The target is a DUF86 domain-containing protein from an unclassified Methanoregula.

Target sequence: MIPISSHNLREPLNRILEESARVADLVRDKTFEEFVQEPATYATVVSCIQRIDEAAHGIPTIVRVKYALLPWNEIAALKAEFMEADAHLRPRVVWKISTEALPRIRPLVESLIDEIEK

Starting nanobody, numbered sequentially along its chain: QVQLQESGGGLVQAGGSLRLSCAASGQLSSIRSMGWFRQAPGKEREFVALIRRRSGSAYYADSVQGRFTISRDNAETTVYLQMNSLKPEDTAVYYCAASRRKVTFSPEEYDYWGQGTQVTVSS

Co-folded model of the target and the binder:
Amino acid sequence: MIPISSHNLREPLNRILEESARVADLVRDKTFEEFVQEPATYATVVSCIQRIDEAAHGIPTIVRVKYALLPWNEIAALKAEFMEADAHLRPRVVWKISTEALPRIRPLVESLIDEIEK
Amino acid sequence: QVQLQESGGGLVQAGGSLRLSCAASGQLSSIRSMGWFRQAPGKEREFVALIRRRSGSAYYADSVQGRFTISRDNAETTVYLQMNSLKPEDTAVYYCAASRRKVTFSPEEYDYWGQGTQVTVSS
Repeated sequence: MIPISSHNLREPLNRILEESARVADLVRDKTFEEFVQEPATYATVVSCIQRIDEAAHGIPTIVRVKYALLPWNEIAALKAEFMEADAHLRPRVVWKISTEALPRIRPLVESLIDEIEK
Repeated sequence: QVQLQESGGGLVQAGGSLRLSCAASGQLSSIRSMGWFRQAPGKEREFVALIRRRSGSAYYADSVQGRFTISRDNAETTVYLQMNSLKPEDTAVYYCAASRRKVTFSPEEYDYWGQGTQVTVSS
């Protein structure tokens, strides 16, 4: 088993946190209709979600079991969720991730980072 | 309650430097990040920089990346913004802010605000 260091866990968690905060800012005070009419914003949000998904896959399974209160399966499936959607539904799925899933995940990730930084 | 006091604003020529300070006092236990926003006349308040209180990790708006540096003192109660290579478009009122979030770029997620300090960059 590869030893788990706090550095190996901190970097992917900090990435998830940073990208989640960026998505929150990008969608703030928008309607879905405004969001889909801003292609640069939409593309940036998709990129943030992809980086969150990539960071989550970098977290070893033994860490995920240790901190099982976080919704790891949901976090690691974010990219698949919108990629598997029909193309006409994909913007709505990206919107739901941005306005519902990520806001729920953010405080959980913050709490885990607090635990590690003790 | 948390009180924030900015200092260090002023008038400077383009290309010059200024250092802003923000002293935090009061009940700081729930504050996880502190940062700077700015507001130019007729514009919305925009994110400039933030620093996480405990880790010291810093985040910057694209428009200031490489020119501005946010830092903190050892007691984690004072935050500094070193502003180099200033441009006329950096002219704004600069506000210190504190948040219970570790990382946020949104003004609405900052719980406490200073009174602001004017920075004017002449051409």

Every structure and binding outcome described here is computed rather than measured.

## Mutant 1: F105H

Phe105, in the nanobody's CDR3 loop, rests against Ala21 and Arg22 of the target. The substitution F105H is predicted to weaken binding greatly, and the starting design is kept. No reliable binding mode emerges for the mutant. Histidine is smaller and more polar than phenylalanine, so it probably makes a poorer cover for the alanine methyl group and the hydrocarbon stem of the arginine.

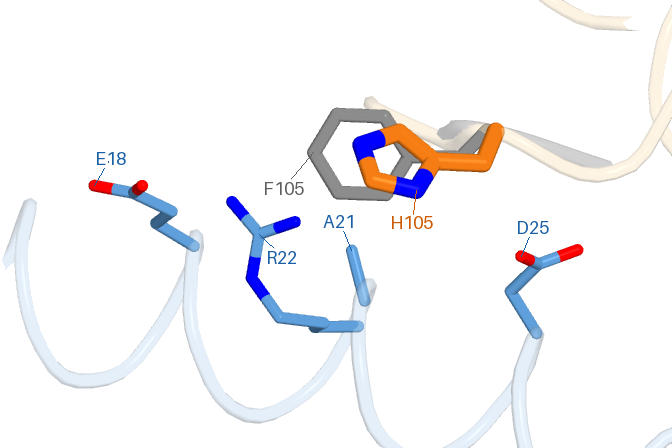
F105H overlaid on the earlier complex, with the old side chain in gray, the new one in orange, and target residues Glu18, Ala21, Arg22 and Asp25 in blue. Each close-up shows one of several predicted models, with close polar atoms joined by dashes; the text follows the consensus of the predictions, so the two can differ.

## Mutant 2: R32N

In CDR1, R32N replaces an arginine that forms a salt bridge with target Asp114. Predicted affinity is much lower than for the starting design, and the nanobody cannot be placed with confidence. Asparagine, short and neutral, presumably lacks both the reach and the charge to pair with the aspartate.

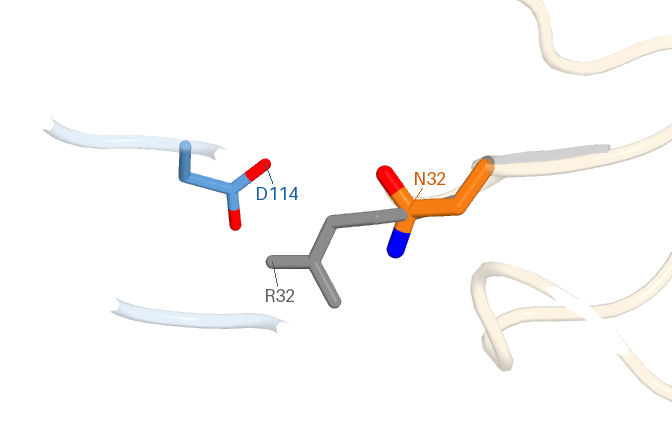
R32N overlaid on the earlier complex, beside target Asp114.

## Mutant 3: V103P

Val103 of CDR3 touches target Leu17 with its side chain and hydrogen-bonds to target Arg106 through its backbone. V103P is predicted to destabilize the complex relative to the start. The resulting arrangement is uncertain, but the proline ring restricts the main chain and may pull the loop out of the shape that supports both contacts.

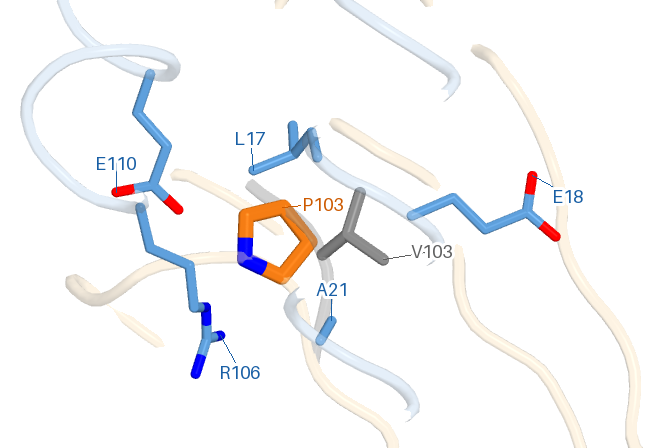
V103P overlaid on the earlier complex, among target Leu17, Glu18, Ala21, Arg106 and Glu110.

## Mutant 4: Y59E

Y59E puts an acid in place of the CDR2 tyrosine that lies against target Glu18. It is predicted to weaken binding severely, so the starting design remains the best so far. No dependable pose is found. The likely cost is twofold: a broad packing surface disappears, and a negative charge arrives beside another.

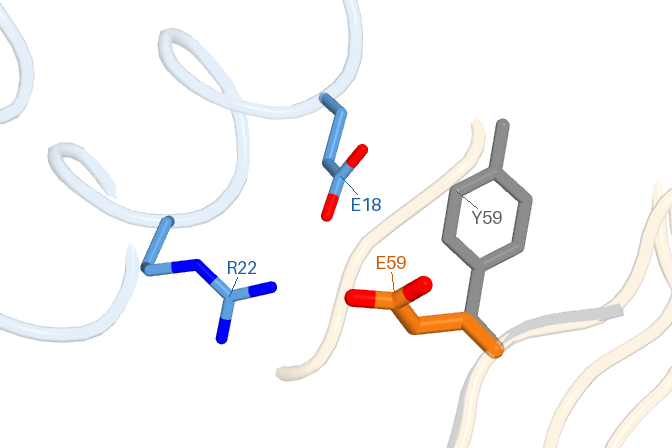
Y59E overlaid on the earlier complex, near target Glu18 and Arg22.

## Mutant 5: E108I

Glu108 of CDR3 leans on target Arg28 and forms a salt bridge with it, while also lying close to target Asp29. E108I is predicted to stabilize the complex, and this mutant becomes the best design so far. Ile108 only grazes Arg28, so new packing hardly accounts for the gain. Relief of the repulsion from Asp29 may be worth more than the lost salt bridge.

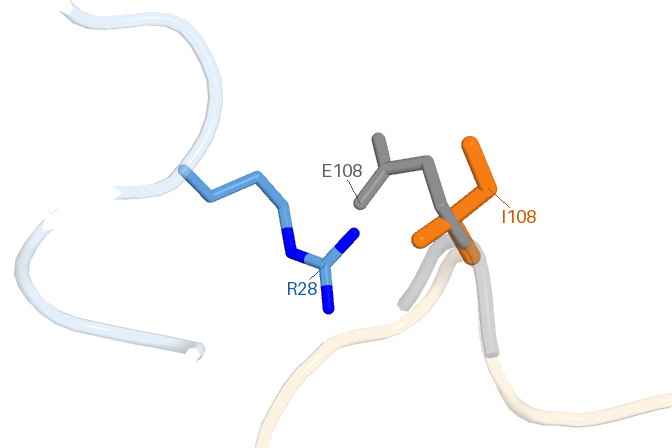
E108I beside target Arg28.

## Mutant 6: R101T and F105L

Two CDR3 substitutions are added to the E108I design. R101T removes an arginine that pairs with target Glu110 while lying against the like-charged target Arg106. F105L removes the ring that here covers target Ala21, Arg22 and Asp25.

Predicted affinity is lower, and neither is kept. The nanobody docks differently, with Thr101 making no consistent contact and the backbone of Leu105 hydrogen-bonded to target Asp86. The move suggests that the original interface has lost support, though the two effects cannot be separated.

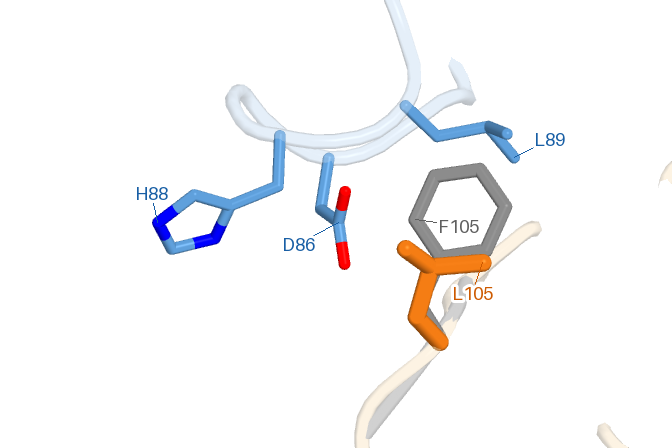
F105L near target Asp86, His88 and Leu89, with the earlier nanobody superimposed on the mutant.

## Mutant 7: R32P

R32P exchanges the CDR1 partner of target Asp114 for proline. The substitution is predicted to destabilize the complex strongly and is discarded. As with asparagine, no well-defined complex results. Proline may distort the loop, but the simplest explanation for both mutants is the missing salt bridge.

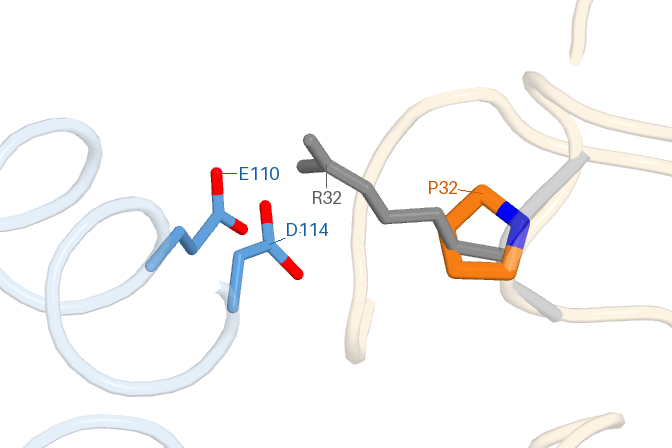
R32P overlaid on the earlier complex, near target Glu110 and Asp114.

## Mutant 8: S55P

Ser55 of CDR2 makes only glancing contact with target Glu117. With S55P, predicted affinity is lower than for the E108I design. Pro55 brushes the same residue just as lightly, so the contacts do not explain the difference. An effect on the loop's conformation is possible.

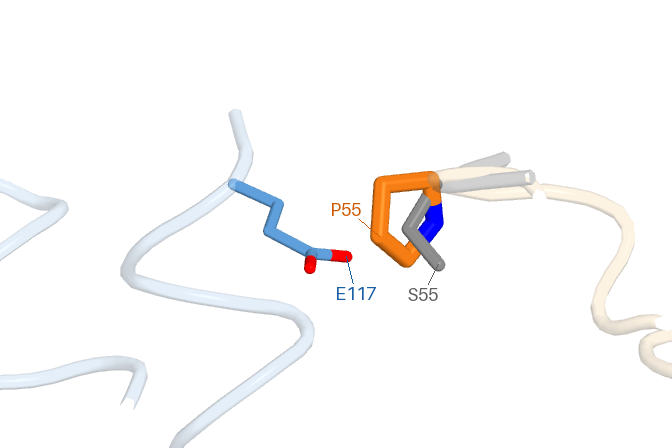
S55P beside target Glu117.

## Mutant 9: R54Y and V103I

R54Y replaces a CDR2 arginine that lies along target Glu117 and hydrogen-bonds to its backbone. V103I enlarges the CDR3 valine that contacts target Leu17 and Arg106. Together they are predicted to weaken binding, and the E108I design stands.

The nanobody adopts another pose, in which Tyr54 meets target Asn73 and Glu74. Ile103 sits against target Glu81, Ala85 and Val93 and makes main-chain hydrogen bonds with Glu84 and Asp86. Either the lost arginine contact or crowding at position 103 could disfavor the original pose.

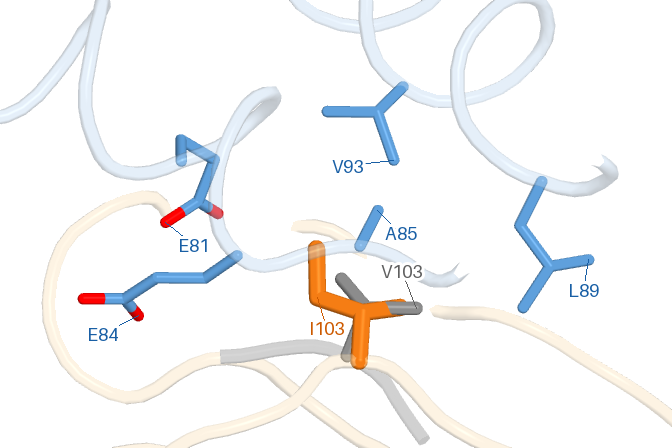
V103I among target Glu81, Glu84, Ala85, Leu89 and Val93, with the earlier nanobody superimposed on the mutant.

## Mutant 10: K102L

Lys102 of CDR3 stretches across target Leu17, Glu110, Ile113 and Asp114, forming a salt bridge with the aspartate. K102L is predicted to strengthen binding and joins E108I in the best design so far.

Leu102 gives up Asp114 but retains the other packing partners, and its backbone hydrogen-bonds to Glu110. The nonpolar surface of Leu17 and Ile113 plausibly suits an uncharged neighbor, since partly burying a lysine means stripping water from its charge.

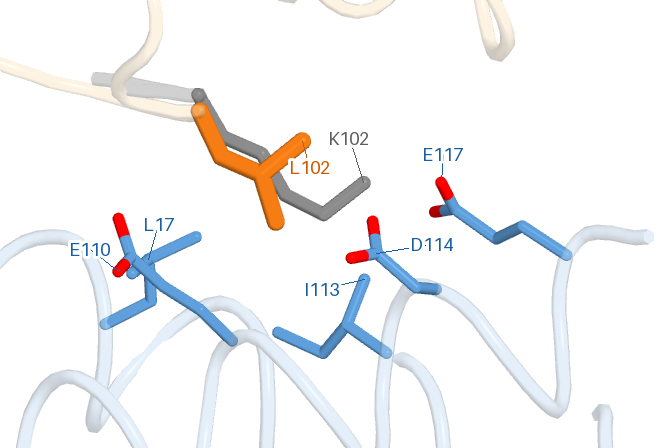
K102L among target Leu17, Glu110, Ile113, Asp114 and Glu117.

## Mutant 11: R101D and E109Q

R101D reverses the CDR3 charge that pairs with target Glu110, and E109Q neutralizes the one that pairs with target Arg106. Predicted affinity is far lower, and both are dropped. The mutant has no trustworthy pose. Losing two salt bridges and placing an acid near Glu110 would account for this, although each substitution's share is unknown.

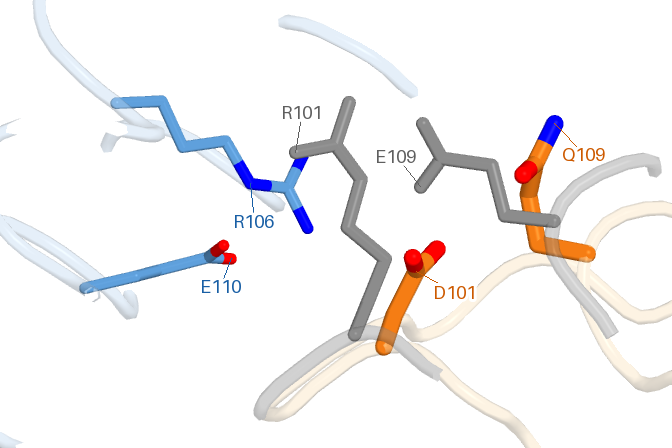
R101D and E109Q with target Arg106 and Glu110.

## Mutant 12: R52L

Arg52 of CDR2 hydrogen-bonds to target Asn14 and forms a salt bridge with target Glu117. R52L is predicted to destabilize the complex greatly and is not retained. The nanobody settles in a different position, with Leu52 against target Glu81. Leucine can supply neither polar interaction, which suggests that the arginine helps anchor the original pose.

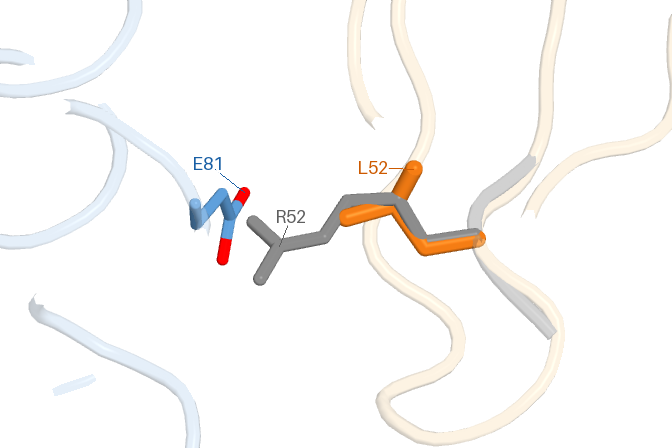
R52L beside target Glu81, with the earlier nanobody superimposed on the mutant.

## Mutant 13: R52G and S106Q

R52G deletes the side chain linking target Asn14 and Glu117, while S106Q lengthens a CDR3 serine that touches and hydrogen-bonds to target Asp25. The pair is predicted to weaken binding sharply, leaving the best design so far unchanged. No convincing complex forms in the model. Given the result with leucine, losing Arg52 may be explanation enough, and little can be concluded about Gln106.

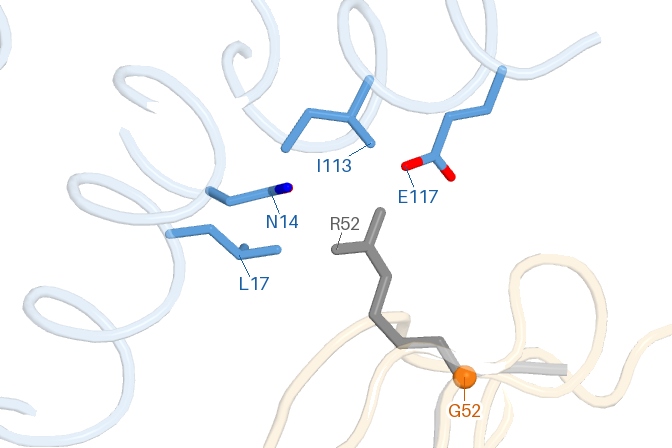
R52G overlaid on the earlier complex, among target Asn14, Leu17, Ile113 and Glu117.

## Mutant 14: L102F

L102F introduces an aromatic ring where the nanobody's leucine fits against target Leu17, Glu110 and Ile113. Predicted affinity is much lower, so leucine stays. The mutant's placement is unresolved, but space is the probable limit. A bulky, rigid ring could push CDR3 away and break its backbone hydrogen bond to Glu110.

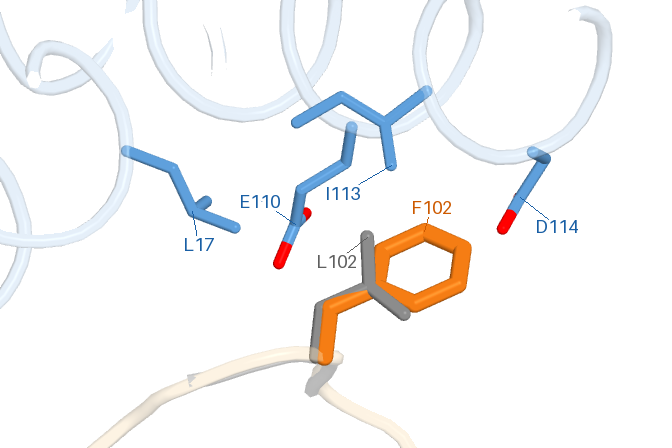
L102F overlaid on the earlier complex, among target Leu17, Glu110, Ile113 and Asp114.

## Mutant 15: E109P

Glu109 of CDR3 forms a salt bridge with target Arg106. E109P is predicted to destabilize the complex severely and is set aside. With no reliable structure to inspect, two causes remain plausible: proline removes the charge, and it also constrains the backbone of the loop.

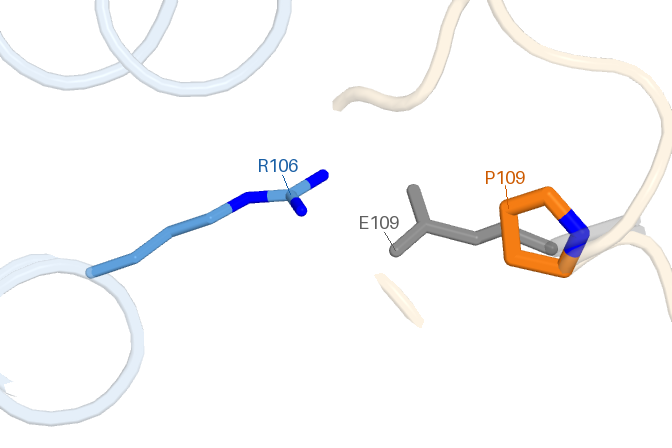
E109P overlaid on the earlier complex, beside target Arg106.

## Mutant 16: S57T and L102A

S57T adds a methyl group to a CDR2 serine that has no persistent contact with the target. L102A trims the side chain lying on target Leu17, Glu110 and Ile113. Predicted affinity is higher, and both are carried forward with E108I.

Thr57 lightly touches target Asn14. Ala102 no longer reaches Leu17 or Ile113, but keeps its packing and backbone hydrogen bond with Glu110. Elsewhere in the nanobody, Arg32 now presses against target Asp114, and Ser55 both contacts and hydrogen-bonds to target Glu117, while Ser106 loses its hydrogen bond to target Asp25. A smaller residue at 102 may let the neighboring loops seat more closely, but neither substitution is tested alone, so the credit cannot be assigned.

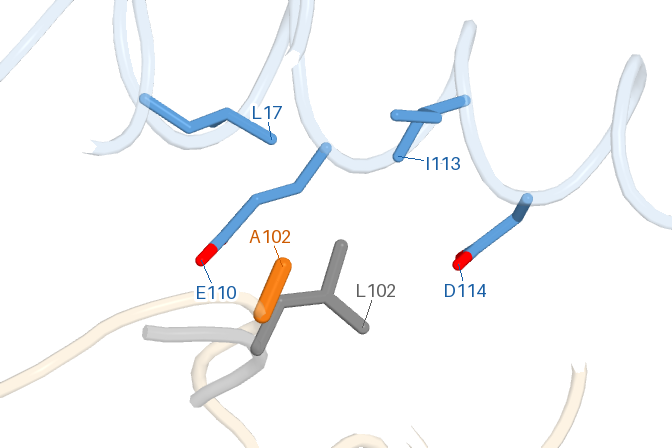
L102A among target Leu17, Glu110, Ile113 and Asp114.

## Mutant 17: R101K and F105L

R101K preserves the positive charge next to target Glu110 and Arg106. F105L keeps a nonpolar side chain where the ring now spans target Glu18, Ala21 and Arg22. The combination is predicted to weaken binding greatly and is rejected. No clear binding mode survives. The flat shape of the guanidinium group, the phenyl ring or both may matter, but F105L has only appeared alongside a change at 101.

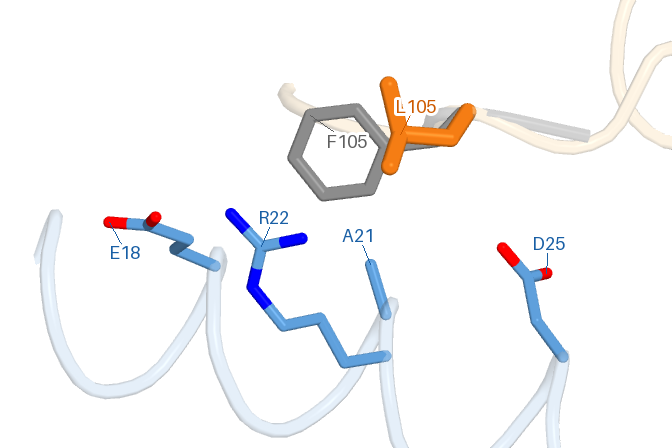
F105L overlaid on the earlier complex, among target Glu18, Ala21, Arg22 and Asp25.

## Mutant 18: R32K and R101S

R32K replaces an arginine that now lies against target Glu110 and Asp114 and forms salt bridges with both. R101S removes another nanobody arginine paired with Glu110. Predicted affinity is far lower than for the best design so far, and the pose is indeterminate. Lysine may span two carboxylates less well than arginine, and serine cannot form a salt bridge, so either could be responsible.

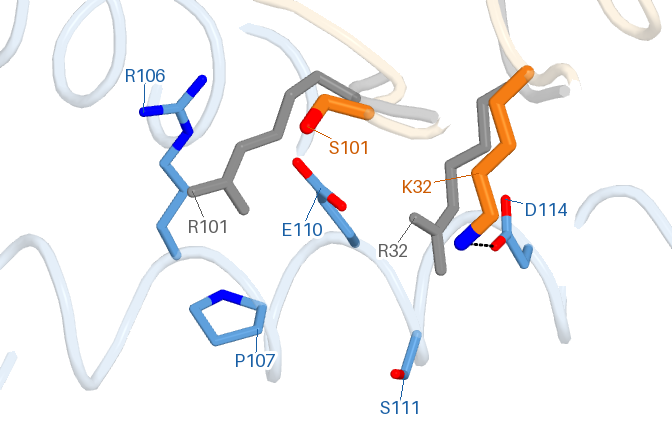
R32K and R101S with target Arg106, Pro107, Glu110, Ser111 and Asp114.

## The resulting design

The best design overall is mutant 16, which differs from the start by S57T, K102A and E108I. Its predicted affinity is much higher than that of the starting nanobody, and its interface is modelled with confidence.

Final sequence: QVQLQESGGGLVQAGGSLRLSCAASGQLSSIRSMGWFRQAPGKEREFVALIRRRSGTAYYADSVQGRFTISRDNAETTVYLQMNSLKPEDTAVYYCAASRRAVTFSPIEYDYWGQGTQVTVSS

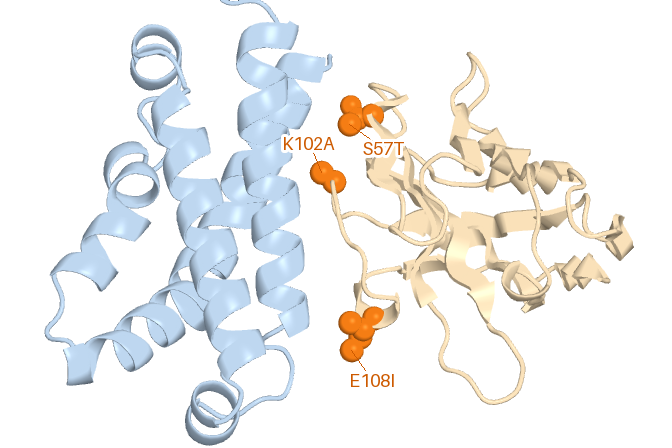
The whole final complex, with the target in pale blue, the nanobody in pale orange, and the side chains that differ from the start as orange spheres.

The predictions favor a binder that meets the target's acidic helical surface with arginines: Arg32 for Glu110 and Asp114, Arg52 for Glu117 and nearby Asn14, and Arg101 for Glu110. Single substitutions support the first two, whereas the case for Arg101 rests on double mutants. The binder's Glu109 supplies the opposite charge for target Arg28 and Arg106.

They also favor aromatic rings at binder positions 59 and 105, covering the target patch of Glu18, Ala21 and Arg22, and valine at 103 against target Leu17. The CDR3 backbone at 102 and 103 hydrogen-bonds to target Glu110 and Arg106. Position 102 does best with a small or medium nonpolar side chain, and position 108 prefers isoleucine to glutamate, so some salt bridges appear dispensable.

The changes the predictions disfavor in the binder are removal of the anchoring arginines, an acid at 59, histidine at 105, a bulky ring at 102, and proline at 32, 55, 103 or 109.